The target is the small ribosomal subunit protein uS9: MERIHATGRRKKSIARLFISKGKSEININSKSFEEYFPTAVSQFKLLQPLNLTNNLDQYSININVVGGGVNGQVEAIRLALAKALCVLNEENRKILKPDGLLTRDSRNVERKKYGRKKARKKFQFSKR

The starting binder is a nanobody: EVQLVESGGGLVQAGGSLRLSCVASGITIEDRRLAWYRQPPGNERDWVATISSRSTKYADSVKGRFTVSRDNAKNTLYLQMNSLEPEDTATYYCWDYRNMIWGQGTLVTVSS

Modelled complex:
Amino acid sequence: MERIHATGRRKKSIARLFISKGKSEININSKSFEEYFPTAVSQFKLLQPLNLTNNLDQYSININVVGGGVNGQVEAIRLALAKALCVLNEENRKILKPDGLLTRDSRNVERKKYGRKKARKKFQFSKR
Amino acid sequence: EVQLVESGGGLVQAGGSLRLSCVASGITIEDRRLAWYRQPPGNERDWVATISSRSTKYADSVKGRFTVSRDNAKNTLYLQMNSLEPEDTATYYCWDYRNMIWGQGTLVTVSS
Repeated sequence: MERIHATGRRKKSIARLFISKGKSEININSKSFEEYFPTAVSQFKLLQPLNLTNNLDQYSININVVGGGVNGQVEAIRLALAKALCVLNEENRKILKPDGLLTRDSRNVERKKYGRKKARKKFQFSKR
Repeated sequence: EVQLVESGGGLVQAGGSLRLSCVASGITIEDRRLAWYRQPPGNERDWVATISSRSTKYADSVKGRFTVSRDNAKNTLYLQMNSLEPEDTATYYCWDYRNMIWGQGTLVTVSS
């Protein structure tokens, strides 16, 4: 499988990434993604497309990101990842599109995940 | 069936040392990407250190004081913490990137 290139934009942030088969390494601007975004919240947010499609451990991913702040950059990268995963396997679109990960405006994604306070599912807790 | 169990936390005075352990079951830790995170009281969970097949990486706040390592025979990840400061007070978590799971955490309290 050859190298896949994708881009994502959010506000002033532009992310370009290259994804290929290999050891599961994710680098941003020549640093590991953990070094670049040291909070768990930012890290898990940017990994969301890989997590949803069960692809966390399969690819070498190199990212160049410019402009904007932390939130804009994370969202730009997240969009670029989602696009690349669809190129790798179009079936990923069925998983990623309903969660809004293929749109430049990710505000809907956060409202779906965090904005509803009343239980959409009362007491669907860990016992089940 | 995959489980991570952290231990070794406790109360220690500033300048002291602790070694945290994370025993894994259901996975083999050899060559696996694993990490330590910590959550200070009332704050977000922050990255501390990552070990991968050939490298270790550390947050700037712990470089030179903390060392991540693994013992493949015991299937255990370690975090050696030296020169502890009150700012290191947190619950420490072991993390497996592949399965996206945490352990239950172990509390480290560093007193002045």

The site on uS9 combines helical residues, including F33, E34, E35, F44, L47 and N51, with strand residue E25 and loop residues such as S24, L56 and D57. The nanobody meets it with all three CDR loops and part of its framework: Y37 lies against target A40 and Q43, W102 rests on target F44, and R45 and W47 form backbone hydrogen bonds with target A40 and P38, respectively. Numbering runs sequentially along each chain, not by an antibody scheme.

Every structure and outcome here comes from computer predictions of the interface, not from measurement. Each variant is compared with the working design, the best one so far.

What happens with R33T, in the binder's CDR1? The variant ranks far lower. Binder R33 forms a salt bridge with target E34, and with threonine there the nanobody cannot be placed reliably on the target. A short, neutral side chain probably lacks the reach and charge to do arginine's job. R33 stays.

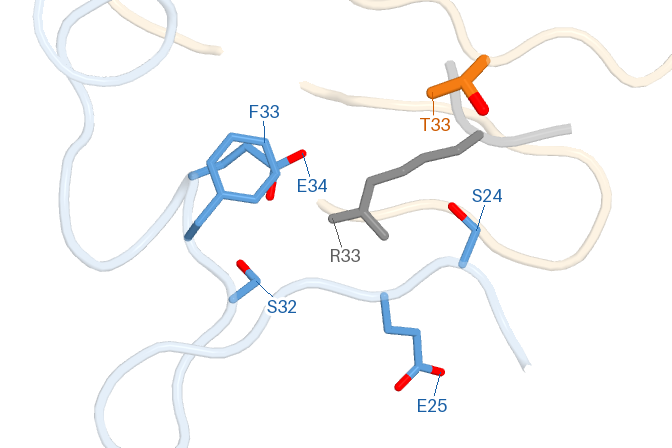
R33T near target S24, F33 and E34, with the old side chain in gray, the new one in orange and target residues in blue. Throughout, dashed lines are the polar contacts of just the one model drawn; some don't hold up in repeat predictions, and the text doesn't count them.

How does T50R, in CDR2, fare? It is predicted to boost binding. Threonine offers target E34 a hydrogen bond, whereas arginine lies against that glutamate and forms a salt bridge with it. The added packing, the charge or both may explain the gain, which comes even though binder K57 stops packing against target S32. T50R enters the working design.

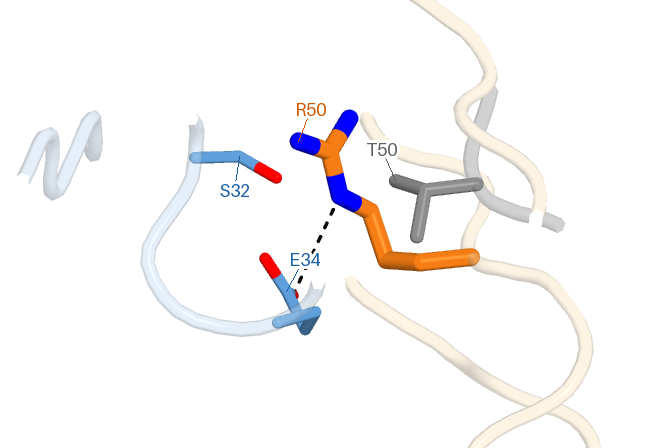
T50R beside target S32 and E34.

What if the same position takes asparagine, R50N? This variant ranks much lower. The packing and salt bridge with target E34 give way to a hydrogen bond, and binder Y37 loses contact with target F44. Like threonine, asparagine seems able to reach the glutamate but too small to cover it. R50 is kept.

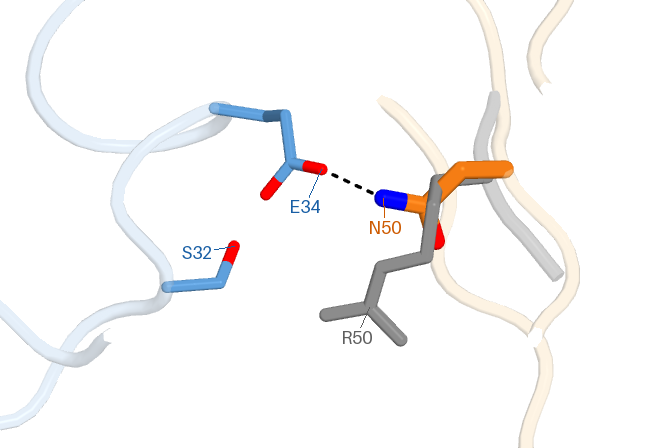
R50N with target S32 and E34.

Does N99Y, in CDR3, change the ranking? It stays about level. Neither asparagine nor tyrosine makes a lasting contact with the target, so the new ring apparently has nothing to engage. Binder Y37 again loses target F44, which suggests that this loss alone does not explain the drop with R50N. The edit is not carried forward.

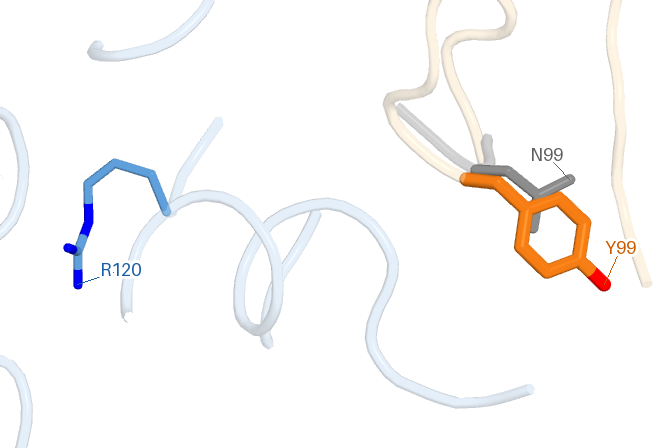
N99Y, shown with target R120.

What comes of removing a CDR2 side chain with R54G? Predicted binding is essentially unchanged. Binder R54 rests against target E25 and forms a salt bridge with it, while glycine has no consistent partner. The contacts do not explain why this costs so little, but the result shows that a modelled salt bridge can be dispensable. The working design retains R54.

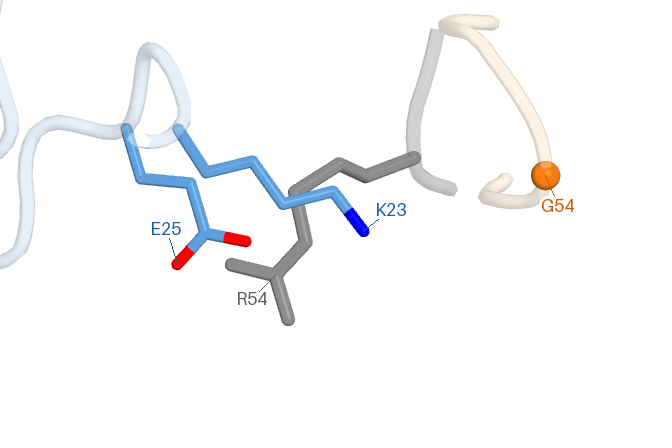
R54G near target K23 and E25.

How do the edits R50E/R98I/N99D, spanning CDR2 and CDR3, act together? They are predicted to diminish binding sharply. Binder R50 and R98 had paired with target E34 and D57, respectively, while N99 had no regular contact, and the variant yields no trustworthy complex. Removing positive charges and adding negative ones plausibly causes repulsion at this acidic surface, though no single edit can be blamed. None is kept.

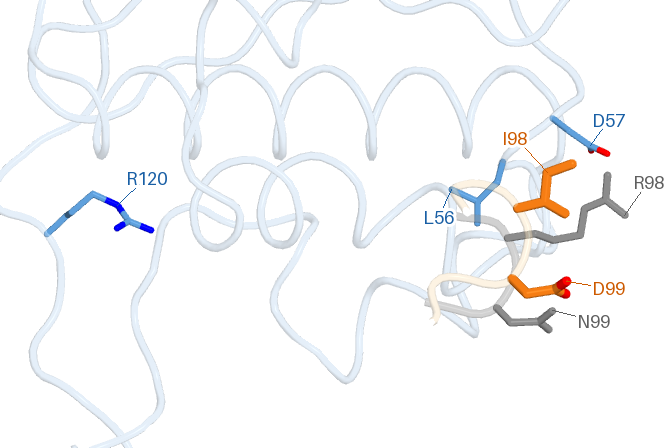
The R98I/N99D edits with target L56, D57 and R120.

What does an aromatic ring do in CDR3, with M100F? The variant ranks higher. Methionine touches target N51 and L56, and phenylalanine keeps both while also reaching F44 and L47. Its broad, rigid ring probably covers this largely hydrophobic patch more fully than the slender, flexible methionine. M100F joins T50R in the working design.

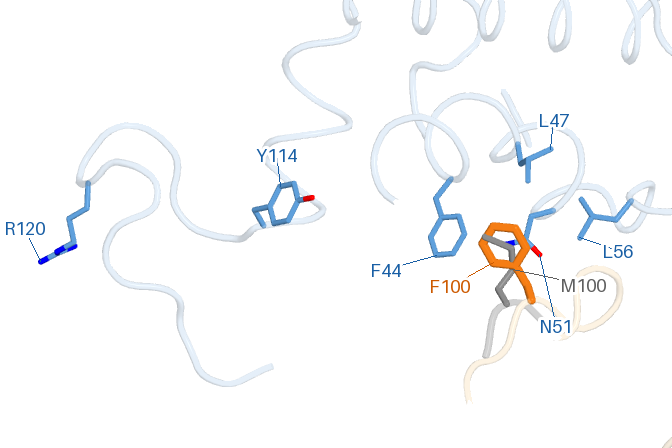
M100F among target F44, L47, N51 and L56.

Where does R33G/R98E/F100D, across CDR1 and CDR3, land? It ranks far lower than the working design. Before the edits, binder R33 bonds to the backbone of target S24 and pairs with E34, binder R98 pairs with target D57, and binder F100 covers the hydrophobic patch. Afterward, no dependable binding arrangement emerges. Deleting a side chain, facing acid with acid and putting a charge on a nonpolar surface could each hurt, but their shares cannot be separated. The variant is set aside.

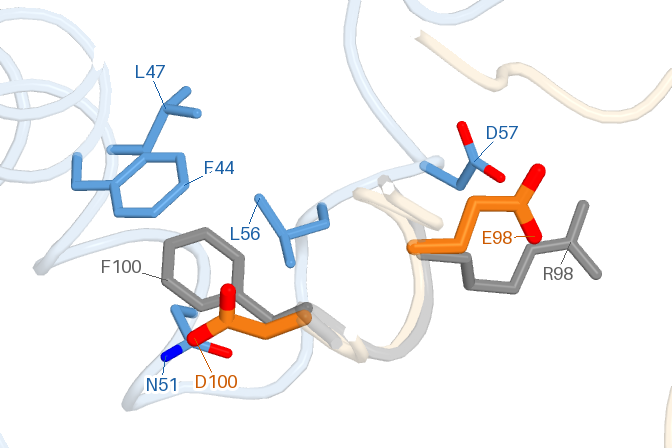
F100D and R98E, laid onto the earlier design's pose, with target F44, L47, N51, L56 and D57.

How does R33T behave now that R50 and F100 are present? Once more, it is predicted to diminish binding greatly. Arginine's links to the target's S24 backbone and E34 side chain are removed, and the nanobody's position becomes uncertain. The gains elsewhere apparently cannot make up for this edit, so R33 remains.

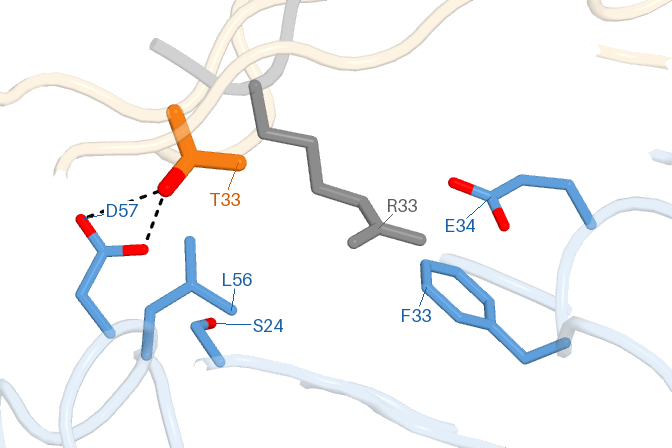
R33T with target S24, F33, E34, L56 and D57.

What about a different hydrophobic residue in CDR3, F100L? The leucine variant ranks lower. Of phenylalanine's partners on the target, F44, L47, N51 and L56, leucine holds only N51. Being nonpolar seems insufficient here without the size and shape to span the patch. F100 stays.

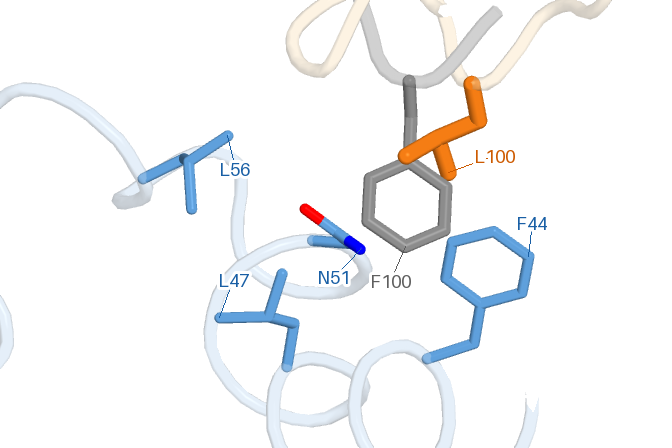
F100L beside target F44, L47, N51 and L56.

What follows from combining R50N/Y97R/R98V in CDR2 and CDR3? The set is predicted to diminish binding. Binder N50 only hydrogen-bonds to target E34, and V98 touches target D57 without the former salt bridge. Binder Y97 had lain against target F33, L47 and L56, whereas R97 bonds to the backbone of target S24. Elsewhere, binder R33 trades its salt bridge with target E34 for a hydrogen bond to the K23 backbone, and binder W102 leaves target A40. R50N is a suspect, given its earlier result, but the effects are entangled. The working design is unchanged.

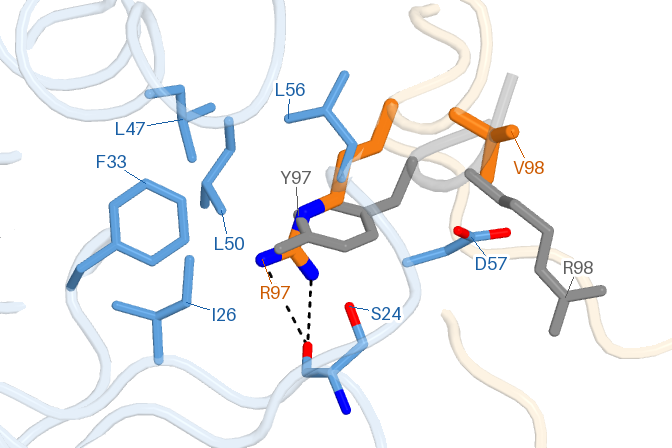
The Y97R/R98V edits with target S24, F33, L47, L56 and D57.

And what does Y97R do alone? It ranks about the same. The nanobody shifts, and arginine keeps tyrosine's contact with target L56, gives up F33 and L47, and hydrogen-bonds to the backbones of S24 and L56. Binder R33 again swaps its E34 salt bridge for the target's K23 backbone, while binder F100 loses target L47 and W102 loses target A40. The new hydrogen bonds may offset these losses. With no clear gain, Y97 is retained.

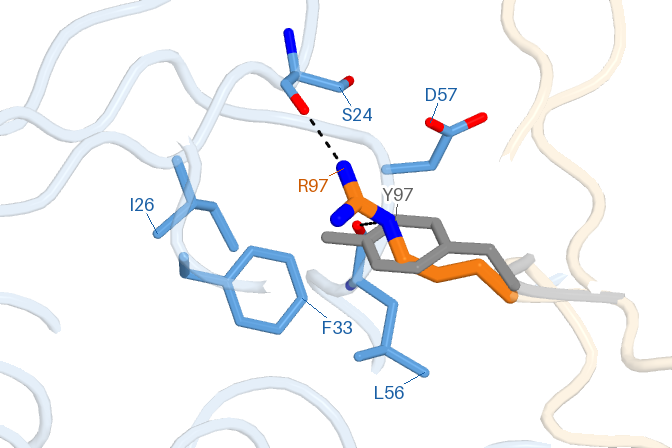
Y97R, with the old binder laid onto the new pose, near target S24, I26, F33, L56 and D57.

How does CDR2 respond when a charge is exchanged for a ring, R50F? Predicted binding holds roughly steady. Phenylalanine cannot form arginine's salt bridge, but it still presses against target E34 and also meets S32. This refines the lesson at position 50: arginine and phenylalanine both pack against E34, while the lower-ranking threonine and asparagine only hydrogen-bond to it. Bulk may therefore matter as much as charge. R50 stays in place.

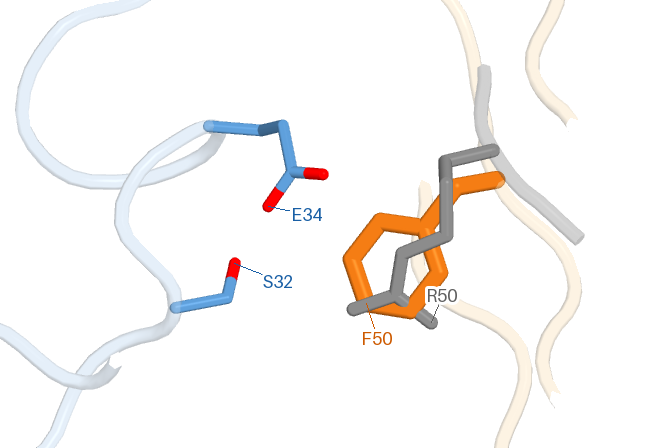
R50F next to target S32 and E34.

What is the effect of E30S/S53D/K57I, in CDR1 and CDR2? Together these edits are predicted to boost binding. Binder positions 30 and 53 have no persistent target contact before or after. Binder K57 only grazes target S32 and E35, whereas isoleucine settles against E35, perhaps along the nonpolar stem of its side chain. Binder W102 loses target A40. The packing by I57 is the most visible gain, but no variant isolates it, so the credit belongs to the set. All three edits enter the working design.

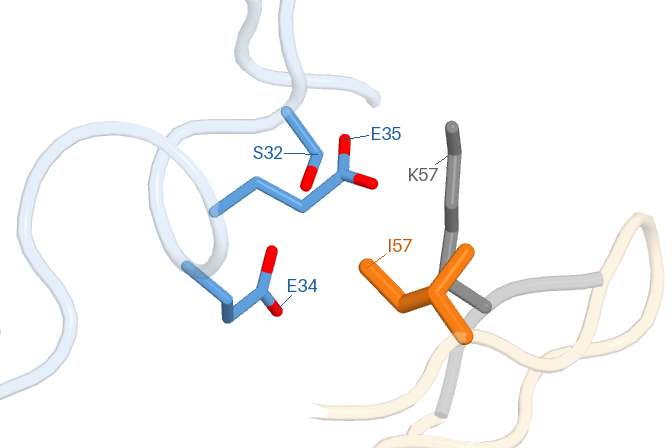
K57I with target S32, E34 and E35.

What happens with a long but uncharged residue in CDR1, R33M? The variant ranks much lower. Methionine merely brushes target S24 and E34, where arginine made a backbone hydrogen bond and a salt bridge. The nanobody shifts, and although binder Y97 gains a hydrogen bond to target E34, W47 loses its packing against target P38, R54 its salt bridge with target E25, and I57 its contact with target E35. Length alone seems inadequate without arginine's charged, hydrogen-bonding tip. R33 is kept.

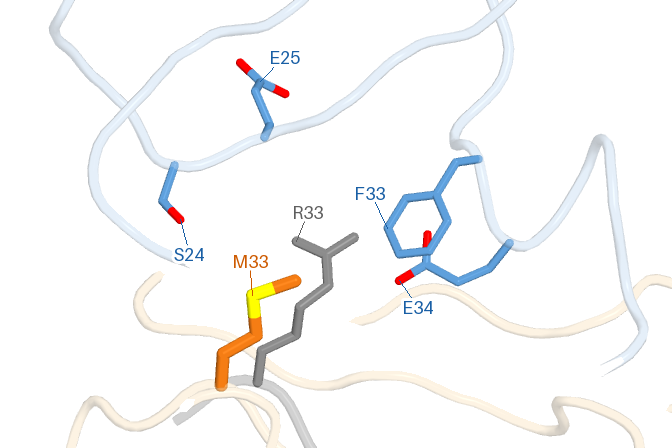
R33M near target S24, E25, F33 and E34.

How does F100L fare alongside S30, D53 and I57? It is again predicted to diminish binding. Leucine now touches target N51 and L56, but still misses F44 and L47, just as methionine did. That pattern supports the idea that phenylalanine's advantage lies in reaching those helical residues. The edit is dropped.

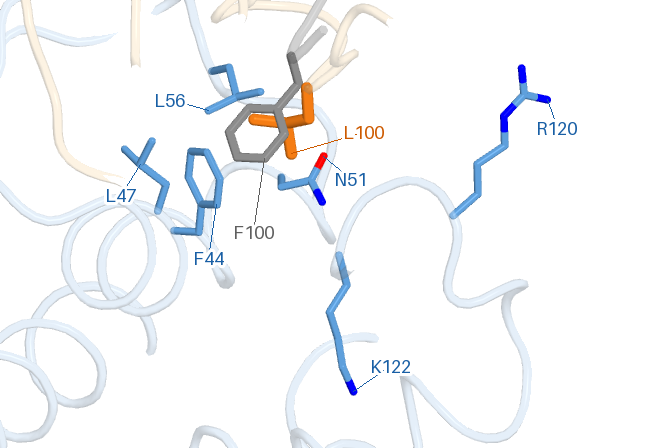
F100L shown with target F44, L47, N51 and L56.

The best design overall carries E30S/T50R/S53D/K57I/M100F. It ranks far higher than the starting nanobody, and its interface is predicted with confidence.

Its sequence is: EVQLVESGGGLVQAGGSLRLSCVASGITISDRRLAWYRQPPGNERDWVARISDRSTIYADSVKGRFTVSRDNAKNTLYLQMNSLEPEDTATYYCWDYRNFIWGQGTLVTVSS

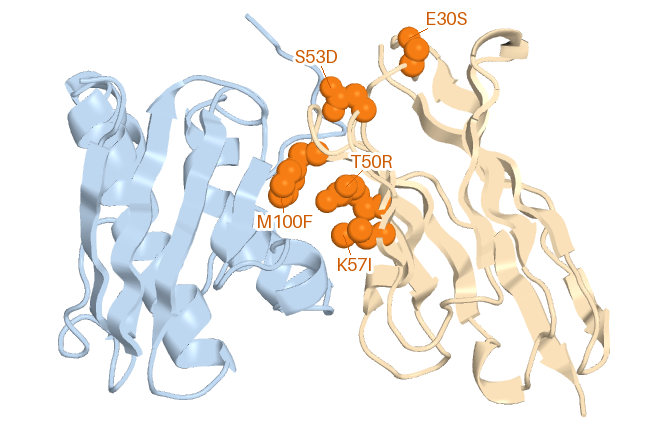
The whole final complex, with the target in pale blue, the binder in pale orange and side chains that differ from the start as orange spheres.

For this target, the predictions favor a binder that engages both the polar region around target E34 and the hydrophobic patch of F44, L47 and L56. Binder position 33 does best with arginine, whose tip reaches target E34 and the nearby backbone. Position 50 favors a large side chain that lies against E34, with arginine and phenylalanine about equal. Position 100 favors phenylalanine, which spans the patch more fully than methionine or leucine. Binder S30, D53 and I57 are favored as a group.

Around these positions, binder Y37, W95 and W102 gather on target F44, binder R45 and W47 supply backbone hydrogen bonds, and binder R98 pairs with target D57, though none of them is edited on its own. There is more freedom at binder positions 54, 97 and 99, where R54G, Y97R and N99Y each leave predicted binding about level. The predictions argue against threonine or methionine at 33, small polar residues at 50, leucine at 100, and combinations that strip away the arginines facing target E34 and D57 while adding acidic side chains.